# Side-chain substitutions in a minibinder against a DinB-like protein

The binder covered a largely helical surface of a DinB-like domain-containing protein from Bacillales, where aromatic side chains and histidines lay among charged residues. All structures and outcomes were computed, so each binding effect should be read as a prediction.

Target sequence: MSEKEQLLSEYGEWIDRVKELADRDETLWSTPLAEGKWTVREVVCHIFRWDEYFFAEAIEKIARGEAPTSEHLNYDEFNENARDYAKASTTEDLVRQTIAAREQLIEAIRSMPEDVYDGDYTDKDGHPFKVAQFIKDFIWHDKHHLRQLELIG

Starting binder, 92 residues: QSVSFLENLKDKPLTDEELKEVLENIDEALEVIRKFLEKNGVKEVEKILAKIKEFMEEVKESKDPEELEELRELLKHIFSEGGIRILQIMSN

Predicted structure:
Amino acid sequence: MSEKEQLLSEYGEWIDRVKELADRDETLWSTPLAEGKWTVREVVCHIFRWDEYFFAEAIEKIARGEAPTSEHLNYDEFNENARDYAKASTTEDLVRQTIAAREQLIEAIRSMPEDVYDGDYTDKDGHPFKVAQFIKDFIWHDKHHLRQLELIG
Amino acid sequence: QSVSFLENLKDKPLTDEELKEVLENIDEALEVIRKFLEKNGVKEVEKILAKIKEFMEEVKESKDPEELEELRELLKHIFSEGGIRILQIMSN
Repeated sequence: MSEKEQLLSEYGEWIDRVKELADRDETLWSTPLAEGKWTVREVVCHIFRWDEYFFAEAIEKIARGEAPTSEHLNYDEFNENARDYAKASTTEDLVRQTIAAREQLIEAIRSMPEDVYDGDYTDKDGHPFKVAQFIKDFIWHDKHHLRQLELIG
Repeated sequence: QSVSFLENLKDKPLTDEELKEVLENIDEALEVIRKFLEKNGVKEVEKILAKIKEFMEEVKESKDPEELEELRELLKHIFSEGGIRILQIMSN
């Protein structure tokens, strides 16, 4: 199995975890990960909204032969907007959207020719962007949040 | 005790001894990270450092093997050219 396929397999593990959470009741979804922390629903939505952002501003553009336009955002504001979105969403809709967003990223990346996947890109702020590193970073981010979810048990 | 090995980390994984040195010298490790972030034009460096410090203190207190591995990978990502953005989106 190529490194790319190994990374995409690991990147897809988030989908499996969301499917498991989908079988859980609203009490779990409304549970803060710890005192003063985000709820399960808010964390799931947080990952969904960032997947949506990076698909639109990076991965889709690279797949089309364009430069990524991702940039420094007011991350606290973006994350608070994700919390507001979570409050306005049903669990069923959020699960569906979260899975679809990750599947879209995986398929777009899997379909890239090797030279596109291995390309050296520069984002809107002038920072390097590598598709393989993007996947590794968000695998780490997923696992960071999943560790918190496991503590709820 | 020096954490200057962080400046040469690149793609090399930290050893258990190096990770221990980082956790025993958190403020020094944060200064190495600060210089790296500033050199690369990263914005909101103080917010990023505060989040990293909070995580390092948590790992130091818990000594949870999974958190130790998470920190090892985080430090690797920080010094890779792509990993800086993940620090900015990390939630509480």

Each step modified the baseline, the best design up to that point. All substitutions were in the binder.

## Step 1: G to K at position 41, E to P at 81, R to V at 85

Loop residue G41 grazed target H127. In the binder's last helix, E81 lay against target P128, while R85 contacted P128 and F129 and formed a salt bridge with D123.

With these substitutions, predicted affinity climbed, setting a new baseline. K41 and P81 made only glancing contacts, and V85 packed against target F54. That nonpolar contact may have helped, although no substitution was isolated.

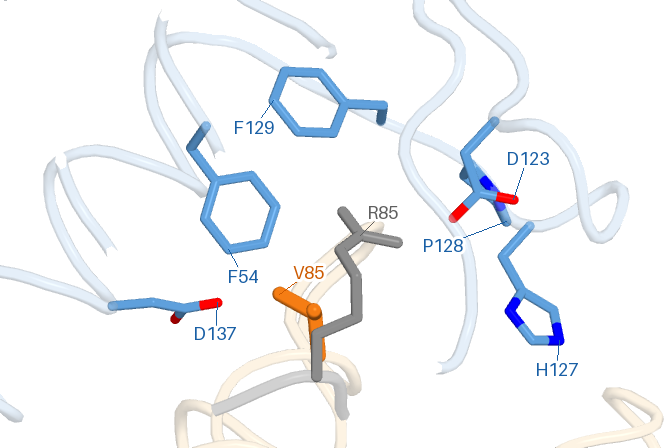
R to V at position 85 (old side chain gray, new orange), with target residues including F54, D123 and F129 in blue. Dashes in these pictures mark polar contacts in a single prediction; the description keeps to bonds found in a majority of the models.

## Step 2: K to W at position 51, G to Y at 83, Q to I at 88

K51 rested on target Y75, G83 grazed Q133 and D137, and Q88 hydrogen-bonded to H72.

The modeled interaction was essentially unaffected, and the baseline stood. In a shifted pose, W51 reached target H144 and Y83 hydrogen-bonded to D123, but I88 had no stable partner. Gains and losses may have canceled.

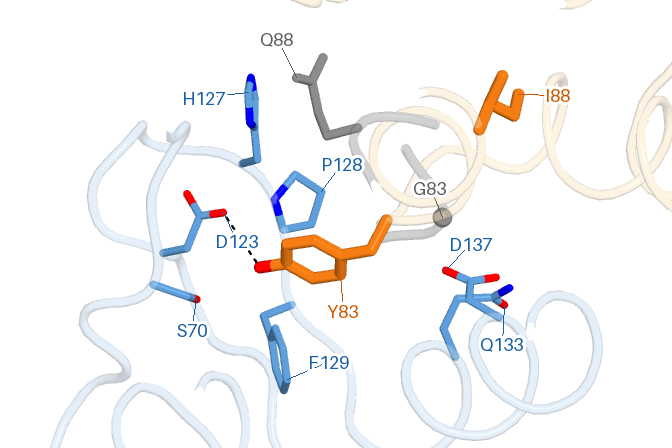
G to Y at position 83 and Q to I at 88, with target D123, F129 and D137.

## Step 3: V to E at position 85

V85 packed against target F54.

The predicted effect was unfavorable, so valine stayed. E85 hydrogen-bonded to target Y75 but left F54. A carboxylate probably suited this aromatic site poorly, especially near the target's acidic D123 and D137.

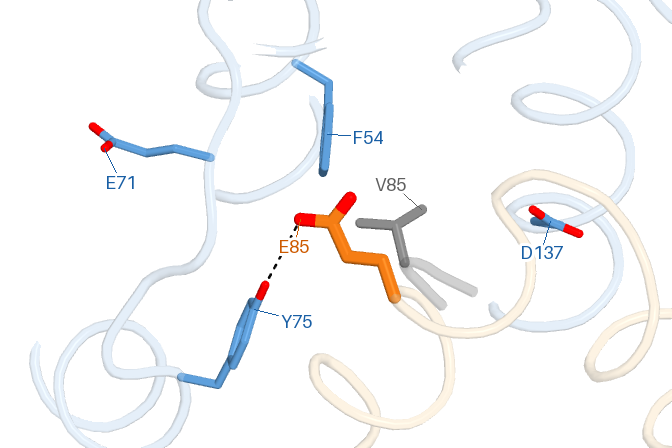
V to E at position 85, with target F54, E71, Y75 and D137.

## Step 4: E to V at position 70

Helical E70 contacted target W140, hydrogen-bonded to H144 and formed a salt bridge with R147.

The expected effect on affinity was detrimental, and glutamate was kept. V70 only brushed W140 and R147, suggesting that the site needed a longer, polar side chain.

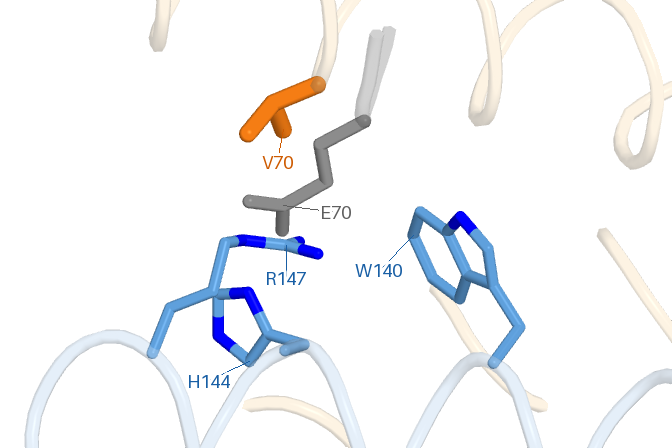
E to V at position 70, with target W140, H144 and R147.

## Step 5: E to D at position 44, H to N at 77, V to R at 85

Loop residue E44 hydrogen-bonded to target H72. Helical H77 bonded to Q133 and D137 and lay against K136 and W140, while V85 touched F54.

Here predicted affinity climbed sharply, and all three substitutions entered the baseline. The pose shifted: D44 kept the H72 bond, N77 retained only W140, and the restored R85 packed on F54. Binder I86 gained target F138, and P81 gained H127. Better seating of the last helix may explain the gain, which could not be assigned to one substitution.

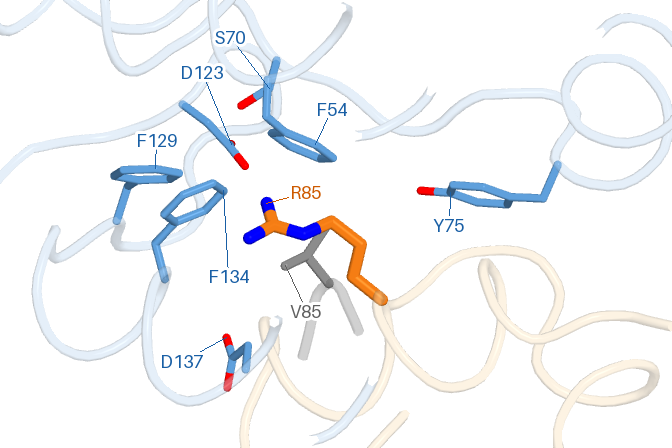
V to R at position 85, with target F54, Y75 and D123.

## Step 6: N to H at position 77, R to H at 85, I to F at 86

N77 touched target W140, R85 touched F54, and I86 sat among D137, F138, W140 and H141.

The modeled interaction suffered heavily, and the variant was dropped. H77 regained its hydrogen bonds and H85 kept F54, but F86 lost F138 and H141 as the pose moved. Its ring may have been too large.

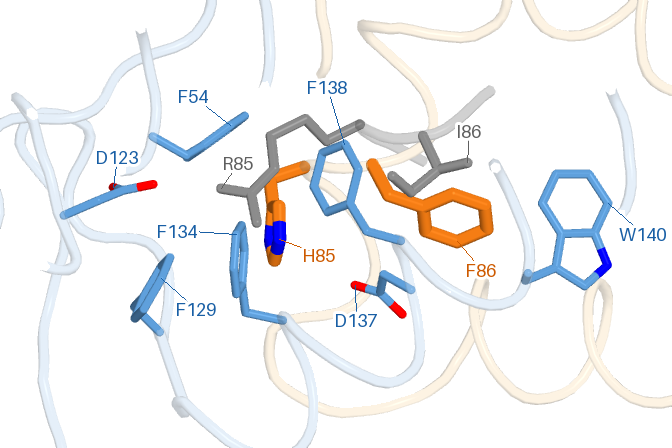
R to H at position 85 and I to F at 86, with target F54, F138 and W140.

## Step 7: D to W at position 44

D44 packed against target H72 and hydrogen-bonded to it.

Binding was predicted to change unfavorably, so aspartate remained. W44 instead reached target L73, N74 and Y75, and binder I86 lost F138 in a shifted pose. The bulky indole apparently displaced the binder, whereas both acidic residues had held H72.

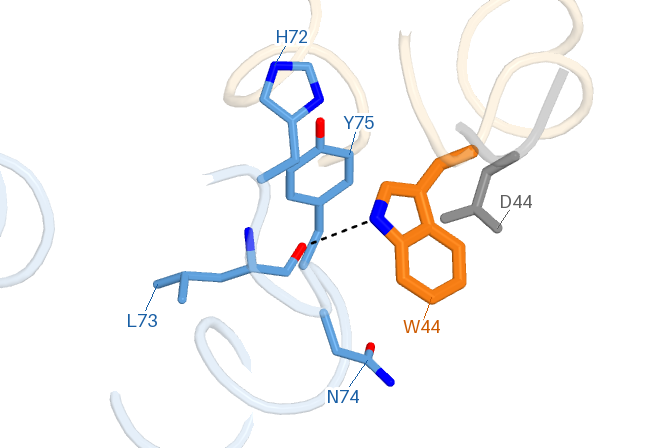
D to W at position 44, with target H72, L73, N74 and Y75.

## Step 8: N to F at position 77, I to Y at 86, I to L at 89

N77 and I86 both touched target W140. I89 filled a pocket formed by target W50, F54, Y75, F138 and H141.

The computed effect on affinity was strongly detrimental, and the baseline stood. No reliable binding arrangement emerged, so contacts could not explain the loss. Crowding by two new rings was one possibility.

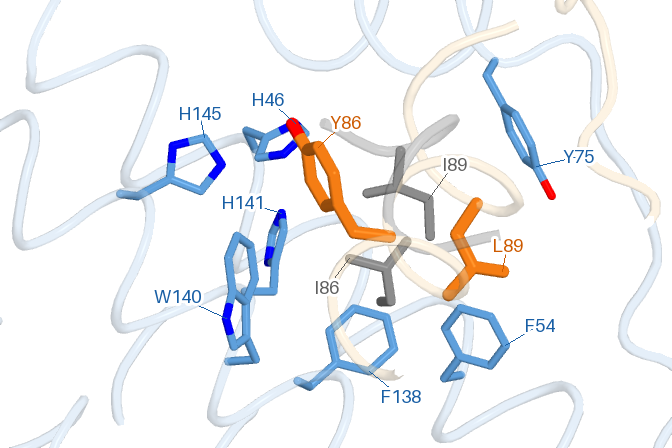
I to L at position 89 and I to Y at 86, with target F54, F138 and H141.

## Step 9: K to N at position 43, P to N at 81, I to S at 89

Loop residue K43 touched target H72 and paired with D125, P81 rested on H127, and I89 occupied the aromatic pocket.

With these changes, predicted affinity slipped, and none was kept. N43 lost the salt bridge, N81 left H127, and S89 reached only W140 and H141. Serine was probably too small and polar for the pocket, although the other losses could have contributed.

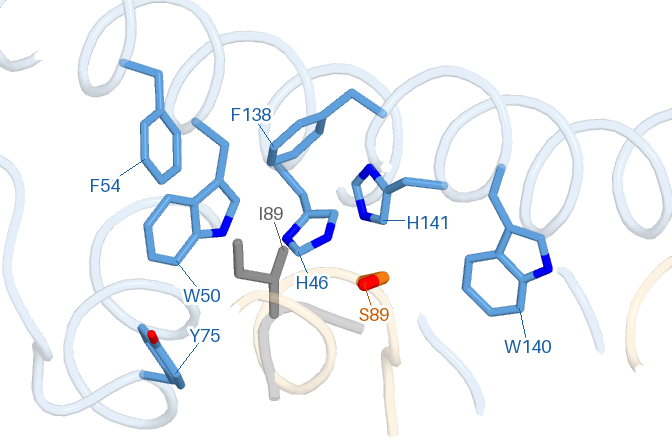
I to S at position 89, with target W50, F54, W140 and H141.

## Step 10: N to W at position 77, Q to Y at 88, S to N at 91

N77 touched target W140, Q88 lay on Y75, and S91, near the binder's end, hydrogen-bonded to D76.

The predicted interaction suffered greatly, leaving the baseline unchanged. W77 added target Q133 and K136, Y88 added H72 and H127, and N91 exchanged D76 for Y75. However, binder I86 lost H141 and I89 lost F54, suggesting that added bulk unseated the central contacts.

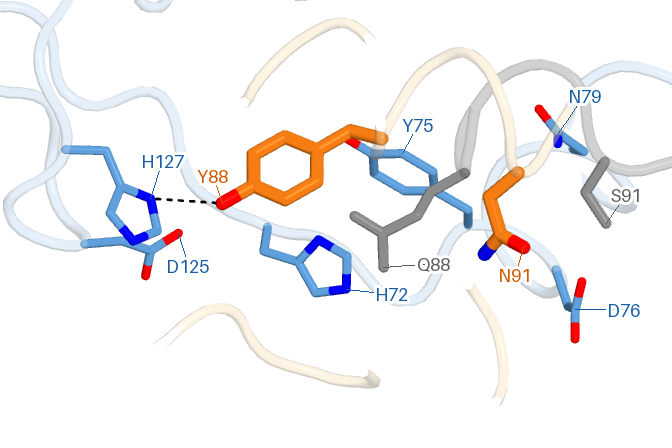
Q to Y at position 88 and S to N at 91, with target H72, Y75, D76 and H127.

## Step 11: K to T at position 43, R to I at 85, M to L at 90

K43 paired with target D125, R85 touched F54, and M90 spanned W140, H141 and H144.

The modeled effect was unfavorable, and the set was discarded. I85 added target F129, but T43 lost the salt bridge and L90 kept only W140. The charge of lysine or the reach of methionine may have been missed.

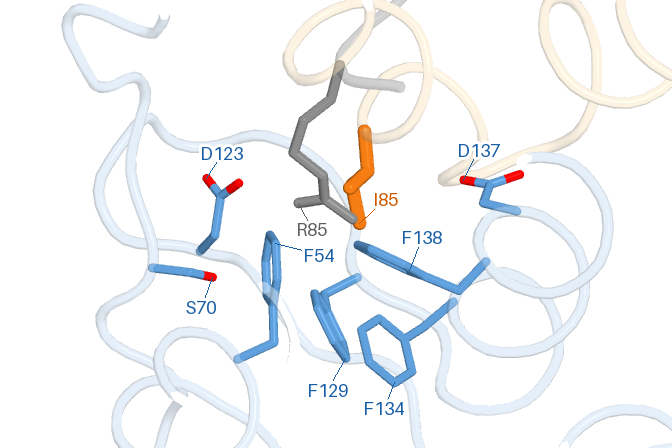
R to I at position 85, with target F54, D123 and F129.

## Step 12: I to V at position 33, K to S at 76, I to F at 89

Helical I33 and K76 had no persistent target partners, whereas I89 filled the aromatic pocket.

The expected effect on affinity was detrimental, so the baseline held. V33 and S76 also lacked partners. F89 kept most of the pocket but lost Y75, and the pose shifted. The ring may have fitted poorly, although effects within the binder could not be excluded.

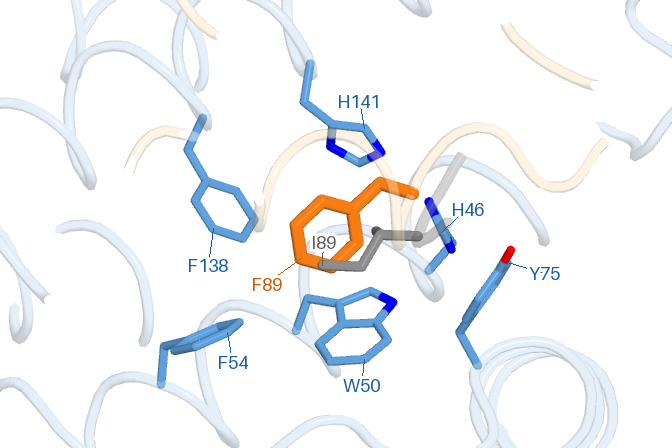
I to F at position 89, with target W50, F54, Y75 and F138.

## Step 13: E to W at position 73, G to Y at 83, R to Y at 85

E73 and G83 grazed target W140, and R85 packed on F54.

With these substitutions, predicted affinity fell steeply, and none was retained. W73 reached target D137 and W140, Y83 bonded to Q133, and Y85 touched F54 and E71. Binder N40 and P81 both lost target H127, so the rings may have formed contacts at their neighbors' expense.

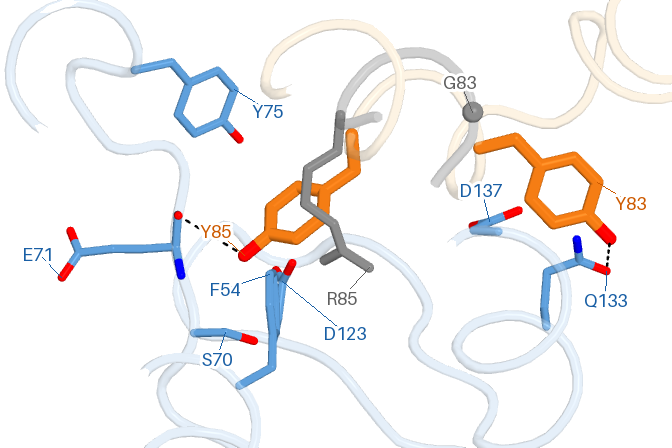
R to Y at position 85 and G to Y at 83, with target F54, E71 and Q133.

## Step 14: I to V at position 86

I86 packed against target D137, F138, W140 and H141.

The modeled interaction benefited, and this variant became the baseline. V86 kept the same partners, so contacts alone did not explain the gain. With one carbon fewer, valine may have fitted a tight site more easily.

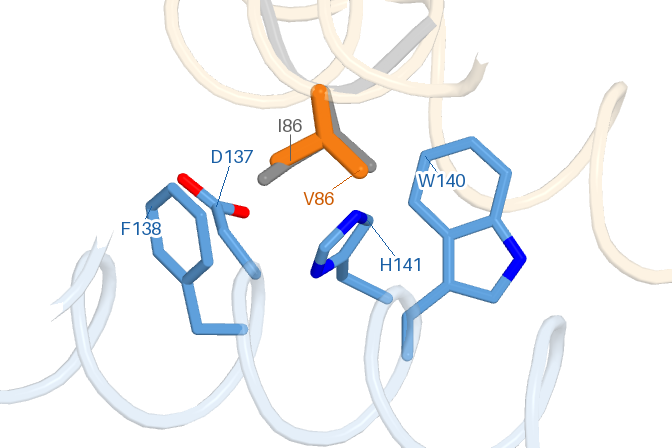
I to V at position 86, with target D137, F138, W140 and H141.

## Step 15: N to L at position 77

N77 rested on target W140.

The predicted effect was unfavorable, and asparagine stayed. L77 added target K136, but binder P81 lost H127 and I89 lost F54. A compact polar residue seemed better suited to this partly charged site.

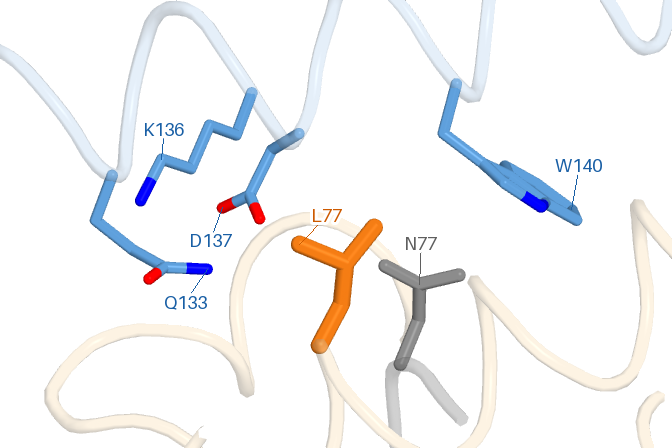
N to L at position 77, with target Q133, K136, D137 and W140.

## Final design and target preferences

The best design came from step 14 and was predicted, with a confidently modeled interface, to bind far better than the start. It carried G to K at position 41, E to D at 44, H to N at 77, E to P at 81 and I to V at 86.

Final sequence: QSVSFLENLKDKPLTDEELKEVLENIDEALEVIRKFLEKNKVKDVEKILAKIKEFMEEVKESKDPEELEELRELLKNIFSPGGIRVLQIMSN

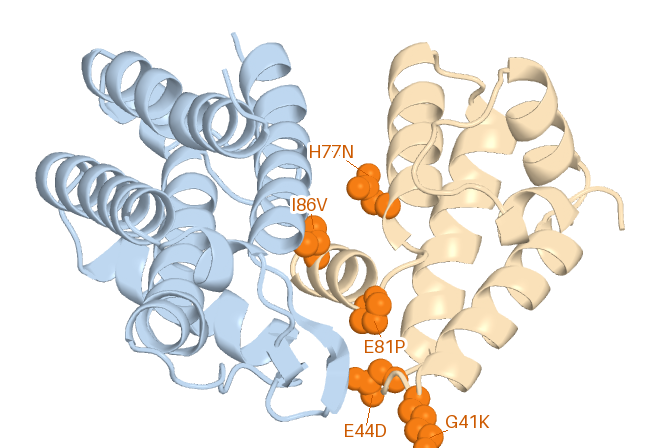
The final complex, with the target pale blue, the binder pale orange and side chains differing from the start as orange spheres.

The predictions favored a compact nonpolar center on the binder: valine at 86 against target F138, W140 and H141, isoleucine at 89 in the W50, F54 and Y75 pocket, and methionine at 90 across W140 and H144. Around it, they favored an acidic residue at 44 for target H72, glutamate at 70 for H144 and asparagine at 77 beside W140. Binder K43, K47 and R85 complemented target D125, D76 and D123, respectively. Support for positions 43, 89 and 90 came only from combined substitutions, and 47 was never varied.

The predictions disfavored glutamate at 85, valine at 70, leucine at 77 and tryptophan at 44. No variant that introduced an aromatic side chain improved on its baseline, even when the ring made new contacts.